A greasy surface beside an open β-strand edge poses a double chemical problem: a binder must satisfy backbone hydrogen bonds while fitting its side chains against nonpolar ones. This site, on a hexosyltransferase from Taenia asiatica, is approached here with a 66-residue minibinder. All structures and binding outcomes described are computed, not measured.

Target sequence: MRETLQSLINGKPVLQPPIFNPPIRFLRVPSYVCSPLTPAQAKFGLTDDSSRPNVVIIYRSGVYNFEERNYLRKLYHLAYTDVNIHLIFSIGLPRSATDNEHDDLLVGDFEDSYYNLLLKLFHTFQWAARFCRPYEPIFVFLDDDHAVNTDKLVRFVRDLTPEL

Starting binder: PKPTIFVFKKITAEVREIEDDGTYFYPLRITSKDGEPILIIFAFPKDEDESEELVEQIIHILDQLF

Predicted complex (target, then binder):
């Protein structure tokens, strides 16, 4: 994807034709993201406060990038009182059994290669449109080789939310 | 910084570029005819070449989905 876009960016107008977007199945979705209740809320009978913004951090991850995902899971502080933050990873095939321990994977029925990076993005947007529409979350897209300071990200979201 | 506005066939995207601590943030406010506005943030490391053009290409792709 980036190499193709790099060629188009080198002083040429954007001439990208519509990408053929075949139906991509959802092989796995995170059960606690963009759902009516979190497991804690369901267990204790709590309801989500609709006045708190929902932030979904979505990492584009390679299927074999286990160490990158584990590092990011340990790195991020996600417990905030005024924002709901969720961390998920978007991957393709083949899926490994070791990732079954984590309920933070969005897995599409596509081969995870450079040529299919756009399919990964489309799959993620289709998931968001299908499952997340009632929650109107703020989506943050990152690649799994880059981390951001979550305190600064939350401040950034707070600054945007009053104007939406 | 002042927003850049992209008007595509189905969507309008208001985009800002904000640099903070080695990361470029691109908050996108996307409006369609029939929906509530959608807020998407793309974050790229500062050494990511041509991140602004990549964001524009992604918005063009998003228009295909609406």

The binder's fourth strand pairs with target Phe139 and Phe141, its helix lies against target Phe122 and Phe125, and its sheet covers target Phe156. Each round alters the parent, the best design so far. Residues belong to the binder unless marked as the target's.

Round 1 changes phenylalanine 42 to methionine and alanine 43 to histidine, and predicted affinity decreases. Both strand residues keep their contacts with target Phe141. The bulkier His43 reaches target His146, while Thr23 loses its hydrogen bond to that residue, which suggests crowding.

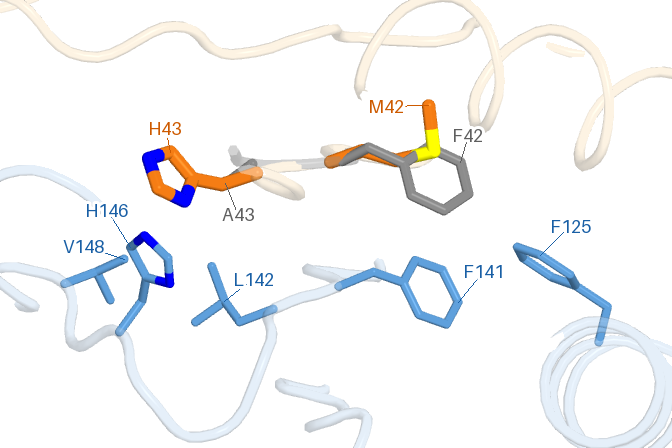
Phenylalanine 42 to methionine and alanine 43 to histidine near target Phe141 and His146, with old side chains gray, new ones orange and target residues blue. The close-ups each come from a single predicted structure, whose polar contacts are dashed; the text goes by what most predictions agree on, which may be fewer bonds.

Round 2 changes leucine 39 to arginine, alanine 43 to valine, glutamate 50 to asparagine and leucine 65 to isoleucine. Predicted affinity is essentially unchanged, so the parent stays. Arg39 preserves the strand pairing but loses target Leu160, while Val43 adds target Val148 and Ile65 adds target Gln126. Gains and losses may cancel.

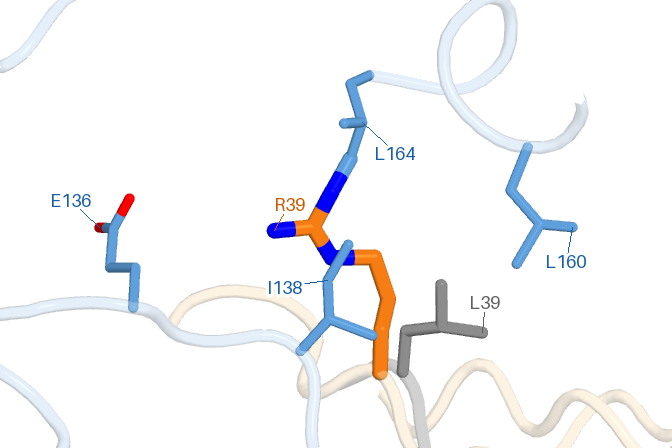
Leucine 39 to arginine, beside target Ile138, Leu160 and Leu164.

In round 3, isoleucine 41 to valine and leucine 62 to arginine decrease predicted affinity sharply. In the parent, Ile41 meets target Ile138, Val140 and Phe156, and Leu62 rests on target Phe125. The variant cannot be placed reliably, so its contacts are unknown; burying a charge at 62 is a plausible cause.

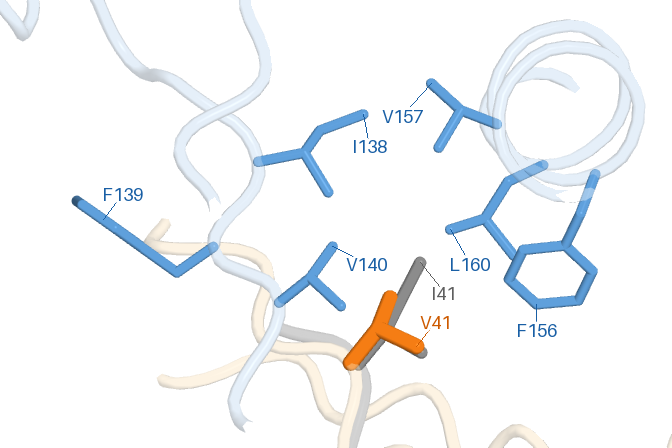
Isoleucine 41 to valine, among target Ile138, Val140 and Phe156.

Round 4, leucine 39 to proline with proline 45 to lysine, comes out about level with the parent and is set aside. Proline has no amide hydrogen, and position 39 loses its backbone bond to target Phe139. At the strand's other end, Lys45 gains a salt bridge to target Asp145, perhaps compensating.

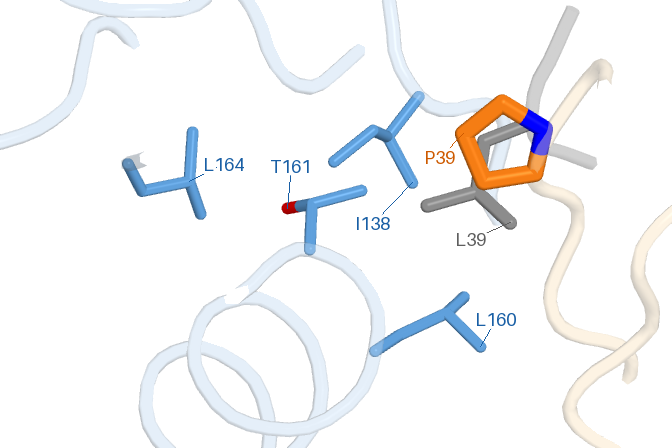
Leucine 39 to proline, near target Ile138, Leu160 and Leu164.

Round 5 changes aspartate 20 to glutamate, glutamate 48 to leucine, leucine 54 to lysine and glutamine 64 to glutamate. Predicted affinity holds steady, and the parent remains. These positions are peripheral: Glu20 only grazes target Lys152 and Arg155, Glu64 brushes target Phe20, and the others make no lasting contact.

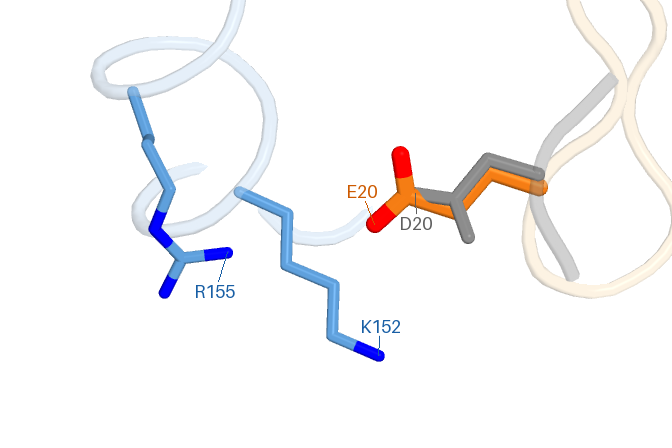
Aspartate 20 to glutamate, near target Lys152 and Arg155.

Round 6 changes phenylalanine 6 to tyrosine and glutamate 36 to arginine, and predicted affinity increases. Loop residue Glu36 sat marginally against target Glu136, acid beside acid; arginine packs there and forms a salt bridge. Position 6 stays off the interface, so the charge reversal is the likelier explanation, though it is not tested alone. Both replacements carry forward.

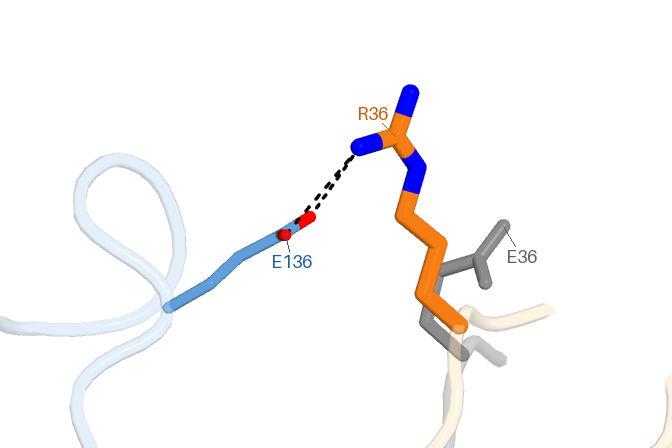
Glutamate 36 to arginine, beside target Glu136.

Round 7, phenylalanine 42 to asparagine with glutamate 48 to leucine, is far inferior by the score. The ring lay against target Phe125 and Phe141. Small, polar Asn42 instead makes a backbone bond to target Phe141, and Ile38 now pairs with target Phe139, suggesting that the strand slips out of register. Position 48 remains out of contact.

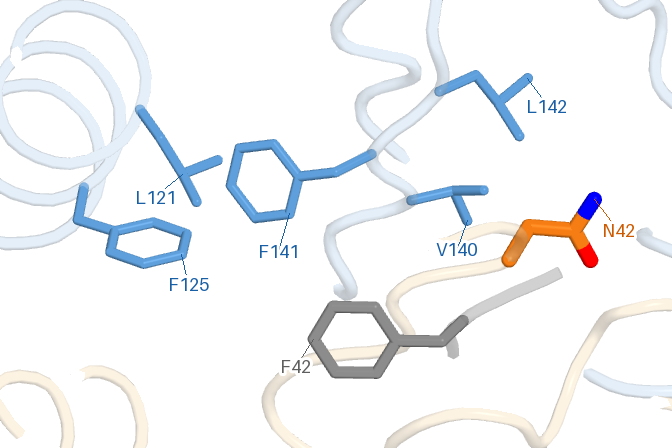
Phenylalanine 42 to asparagine, near target Phe125, Phe141 and Leu142.

With aspartate 47 to valine and leucine 65 to lysine in round 8, predicted affinity decreases greatly. Helix residue Leu65 covered target Phe122 and Phe125, whereas lysine merely skims target Asn21 and Gln126. The salt bridge from Asp21 to target Lys152 also disappears. Since position 47 makes no steady contact, lost nonpolar packing probably matters more.

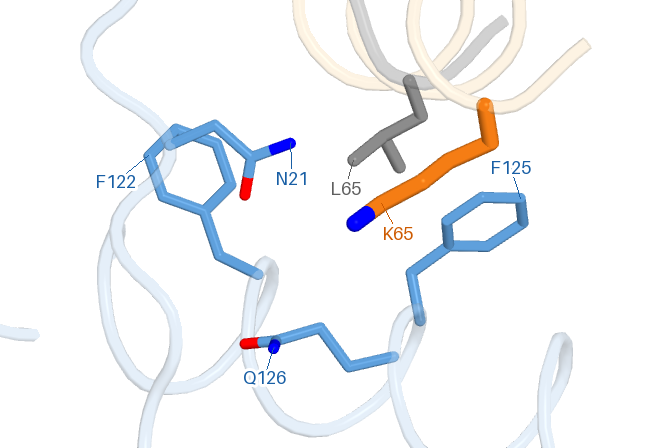
Leucine 65 to lysine, near target Phe122, Phe125 and Gln126.

Round 9 changes arginine 16 to isoleucine, aspartate 49 to proline, leucine 65 to isoleucine and phenylalanine 66 to glutamine, and is inferior by the score. Ile16 gains target Leu160, Ile65 trades target Phe122 for Gln126, and Thr23 separates from target His146. Positions 49 and 66 stay clear of the target. No single replacement can be blamed.

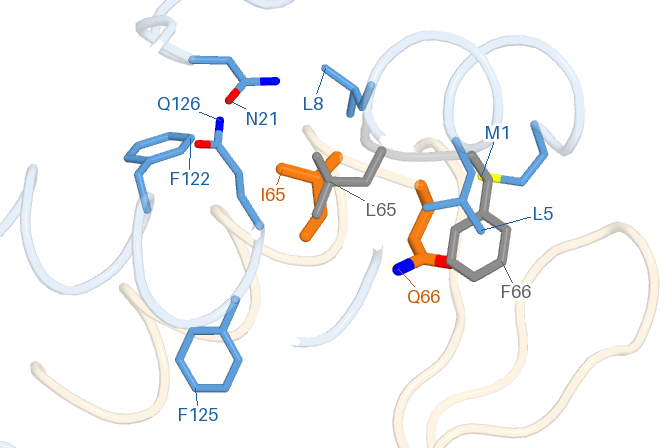
Leucine 65 to isoleucine and phenylalanine 66 to glutamine, with target Phe122, Phe125 and Gln126.

In round 10, leucine 39 to isoleucine and phenylalanine 42 to tyrosine decrease predicted affinity. Ile39 keeps its strand pairing and adds target Leu160. Tyr42 retains target Phe141 but loses target Phe125, possibly because a hydroxyl is awkward between these nonpolar rings.

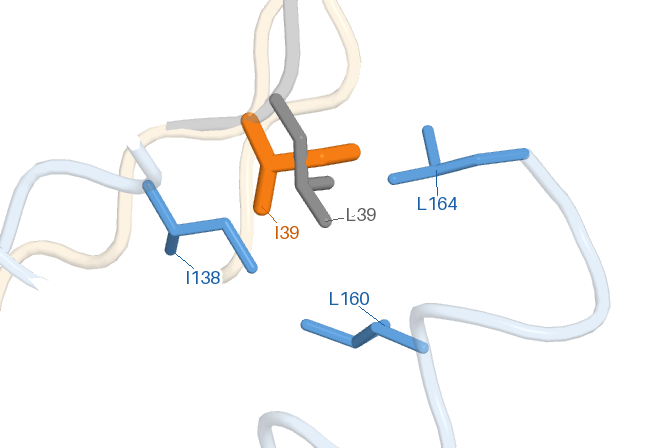
Leucine 39 to isoleucine, beside target Ile138, Leu160 and Leu164.

Round 11 combines isoleucine 41 to alanine with serine 51 to proline, and the result is inferior by the score. Ala41 keeps the backbone bonds and target Phe156, but a methyl group no longer reaches target Ile138, Val140 or Leu160. That lost packing may explain the result, although Pro51, away from the target, could also disturb the helix.

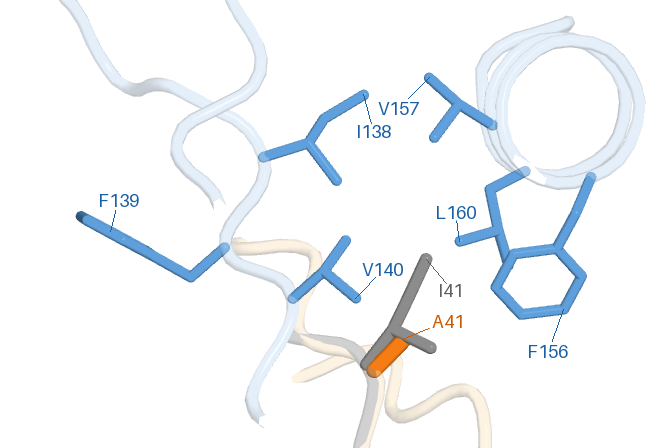
Isoleucine 41 to alanine, among target Ile138, Val140, Phe156 and Leu160.

Round 12 changes phenylalanine 44 to tyrosine and leucine 65 to tyrosine, leaving predicted affinity about the same and the parent in place. Position 44 stays at the margin near target His146. Tyr65 covers target Phe122 and Phe125 as leucine did, so an aromatic ring seems tolerated there.

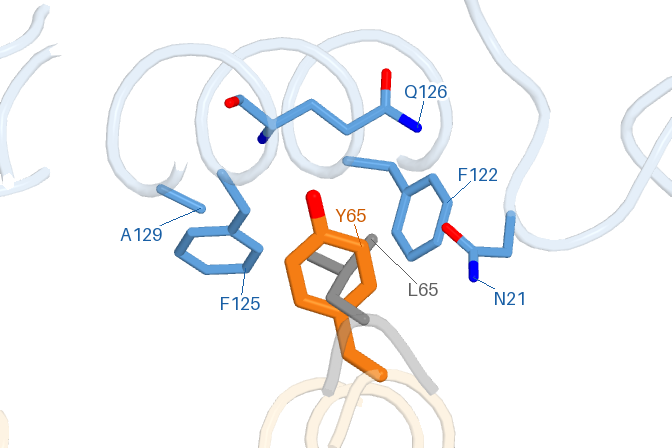
Leucine 65 to tyrosine, near target Phe122 and Phe125.

Round 13 pairs phenylalanine 42 to methionine with leucine 65 to isoleucine, and is superior by the score. Local contacts do not explain this: Met42 only brushes target Phe141, and Ile65 exchanges target Phe122 for Gln126. The benefit may lie in a shifted pose, which brings Phe25 onto target Leu153, Ile38 onto target Arg133 and Ile40 onto target Phe125. Each replacement appeared earlier in combinations that brought no gain, so context seems to matter. Both are kept.

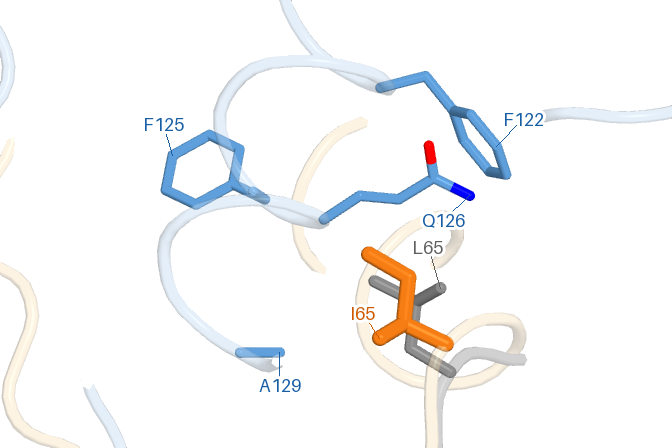
Leucine 65 to isoleucine, near target Phe122, Phe125 and Gln126.

Round 14 changes glutamate 56 to aspartate, isoleucine 58 to valine, histidine 60 to glutamine and isoleucine 61 to valine. Predicted affinity increases, and all four helix replacements enter the parent. Gln60, unlike the histidine, hydrogen-bonds to target Gln16 and touches target Ile19. Val61 leaves target Leu121 for Ile19 and Asn21 while keeping target Phe122. Val58 still meets target Leu121 and Phe125, and Asp56 makes no steady contact. Smaller side chains may let the helix settle toward the target's N-terminal loop.

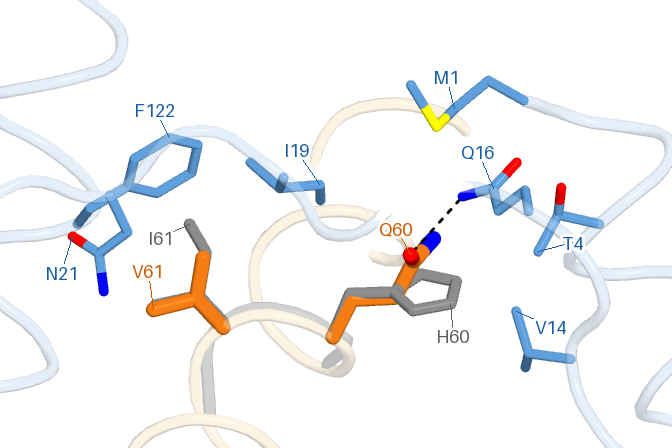
Isoleucine 61 to valine and histidine 60 to glutamine near target Gln16, Ile19 and Phe122, with the old binder overlaid on the new pose.

Round 15 changes phenylalanine 8 to tyrosine, isoleucine 18 to phenylalanine, arginine 36 to lysine and isoleucine 40 to valine, and predicted affinity decreases. Positions 18, 36 and 40 keep their partners, including the salt bridge to target Glu136. However, Tyr8 loses target Val14, and Phe25 lifts off target Leu153 and Phe156. Even chemically modest replacements can apparently unsettle packing elsewhere.

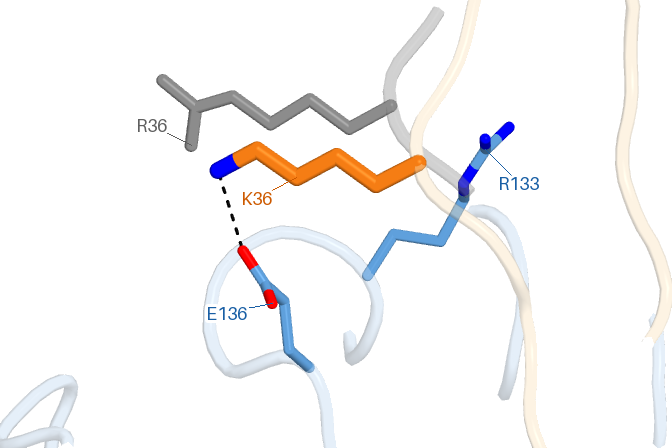
Arginine 36 to lysine, beside target Arg133 and Glu136.

Round 16, threonine 23 to tyrosine with valine 58 to arginine, proves far inferior by the score. Tyr23 touches target His146 and Val148 but lacks threonine's hydrogen bond. Arg58 loses target Phe125 and brings its positive charge near target Arg60. Repulsion and the missing bond could both contribute.

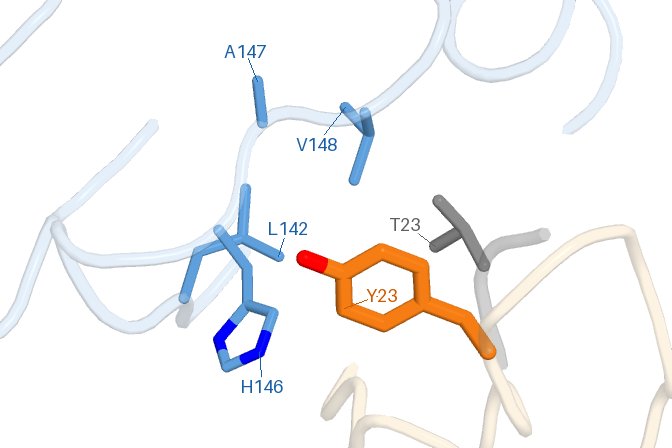
Threonine 23 to tyrosine, near target His146 and Val148.

In round 17, valine 7 to arginine and alanine 43 to isoleucine decrease predicted affinity. The binder adopts a different pose, in which position 7 loses its faint contact with target Gly11 and Lys12, and Ile43 lacks alanine's backbone bond to target Phe141. Bulk alone is an incomplete explanation, since histidine and valine both preserved that bond.

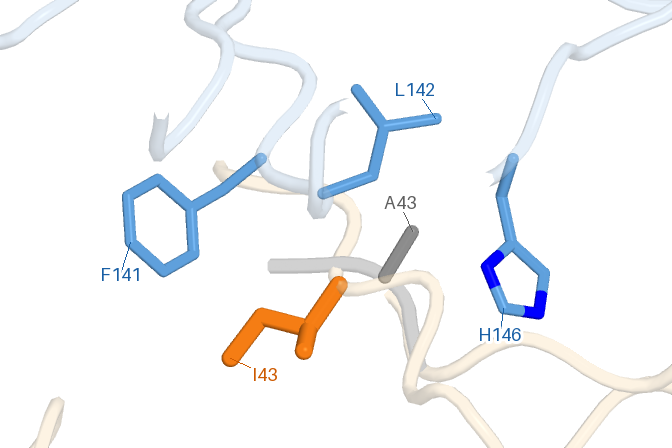
Alanine 43 to isoleucine, near target Phe141, Leu142 and His146.

The best design overall comes from round 14 and carries the replacements of rounds 6, 13 and 14. It is far superior to the start by the score, and its interface is predicted with confidence.

Final binder: PKPTIYVFKKITAEVREIEDDGTYFYPLRITSKDGRPILIIMAFPKDEDESEELVDQVIQVLDQIF

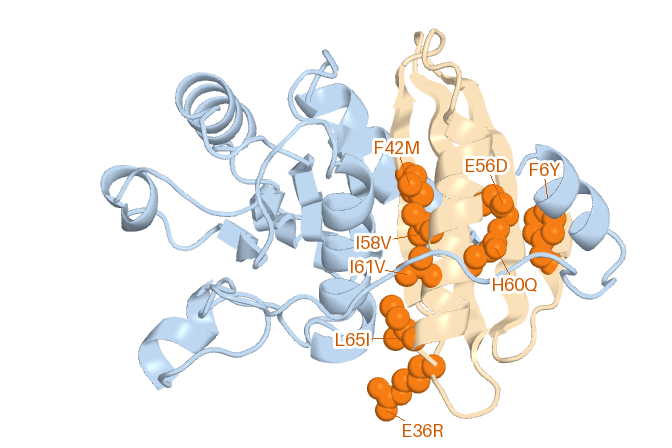
The final complex, with the target pale blue, the binder pale orange and side chains that differ from the start as orange spheres.

The predictions favor a binder whose positions 39, 41 and 43 pair through the backbone with target Phe139 and Phe141. Along that strand they favor nonpolar side chains: isoleucine at 40 and 41, methionine or phenylalanine at 42, and alanine at 43, with more latitude at 39. Phe25 covers target Leu153 and Phe156. On the helix, they favor compact hydrophobic residues at 58 and 61 and an uncharged, largely nonpolar one at 65.

Around this core, the favored polar partners are a cation at 36 for target Glu136, an acid at 21 for target Lys152, threonine at 23 for target His146 and glutamine at 60 for target Gln16. Because replacements always came in groups, these assignments are inferences. With that caution, the predictions argue against positive charge at 58, 62 or 65, polar groups at 42, a shorter side chain at 41, and large ones at 23 or 43.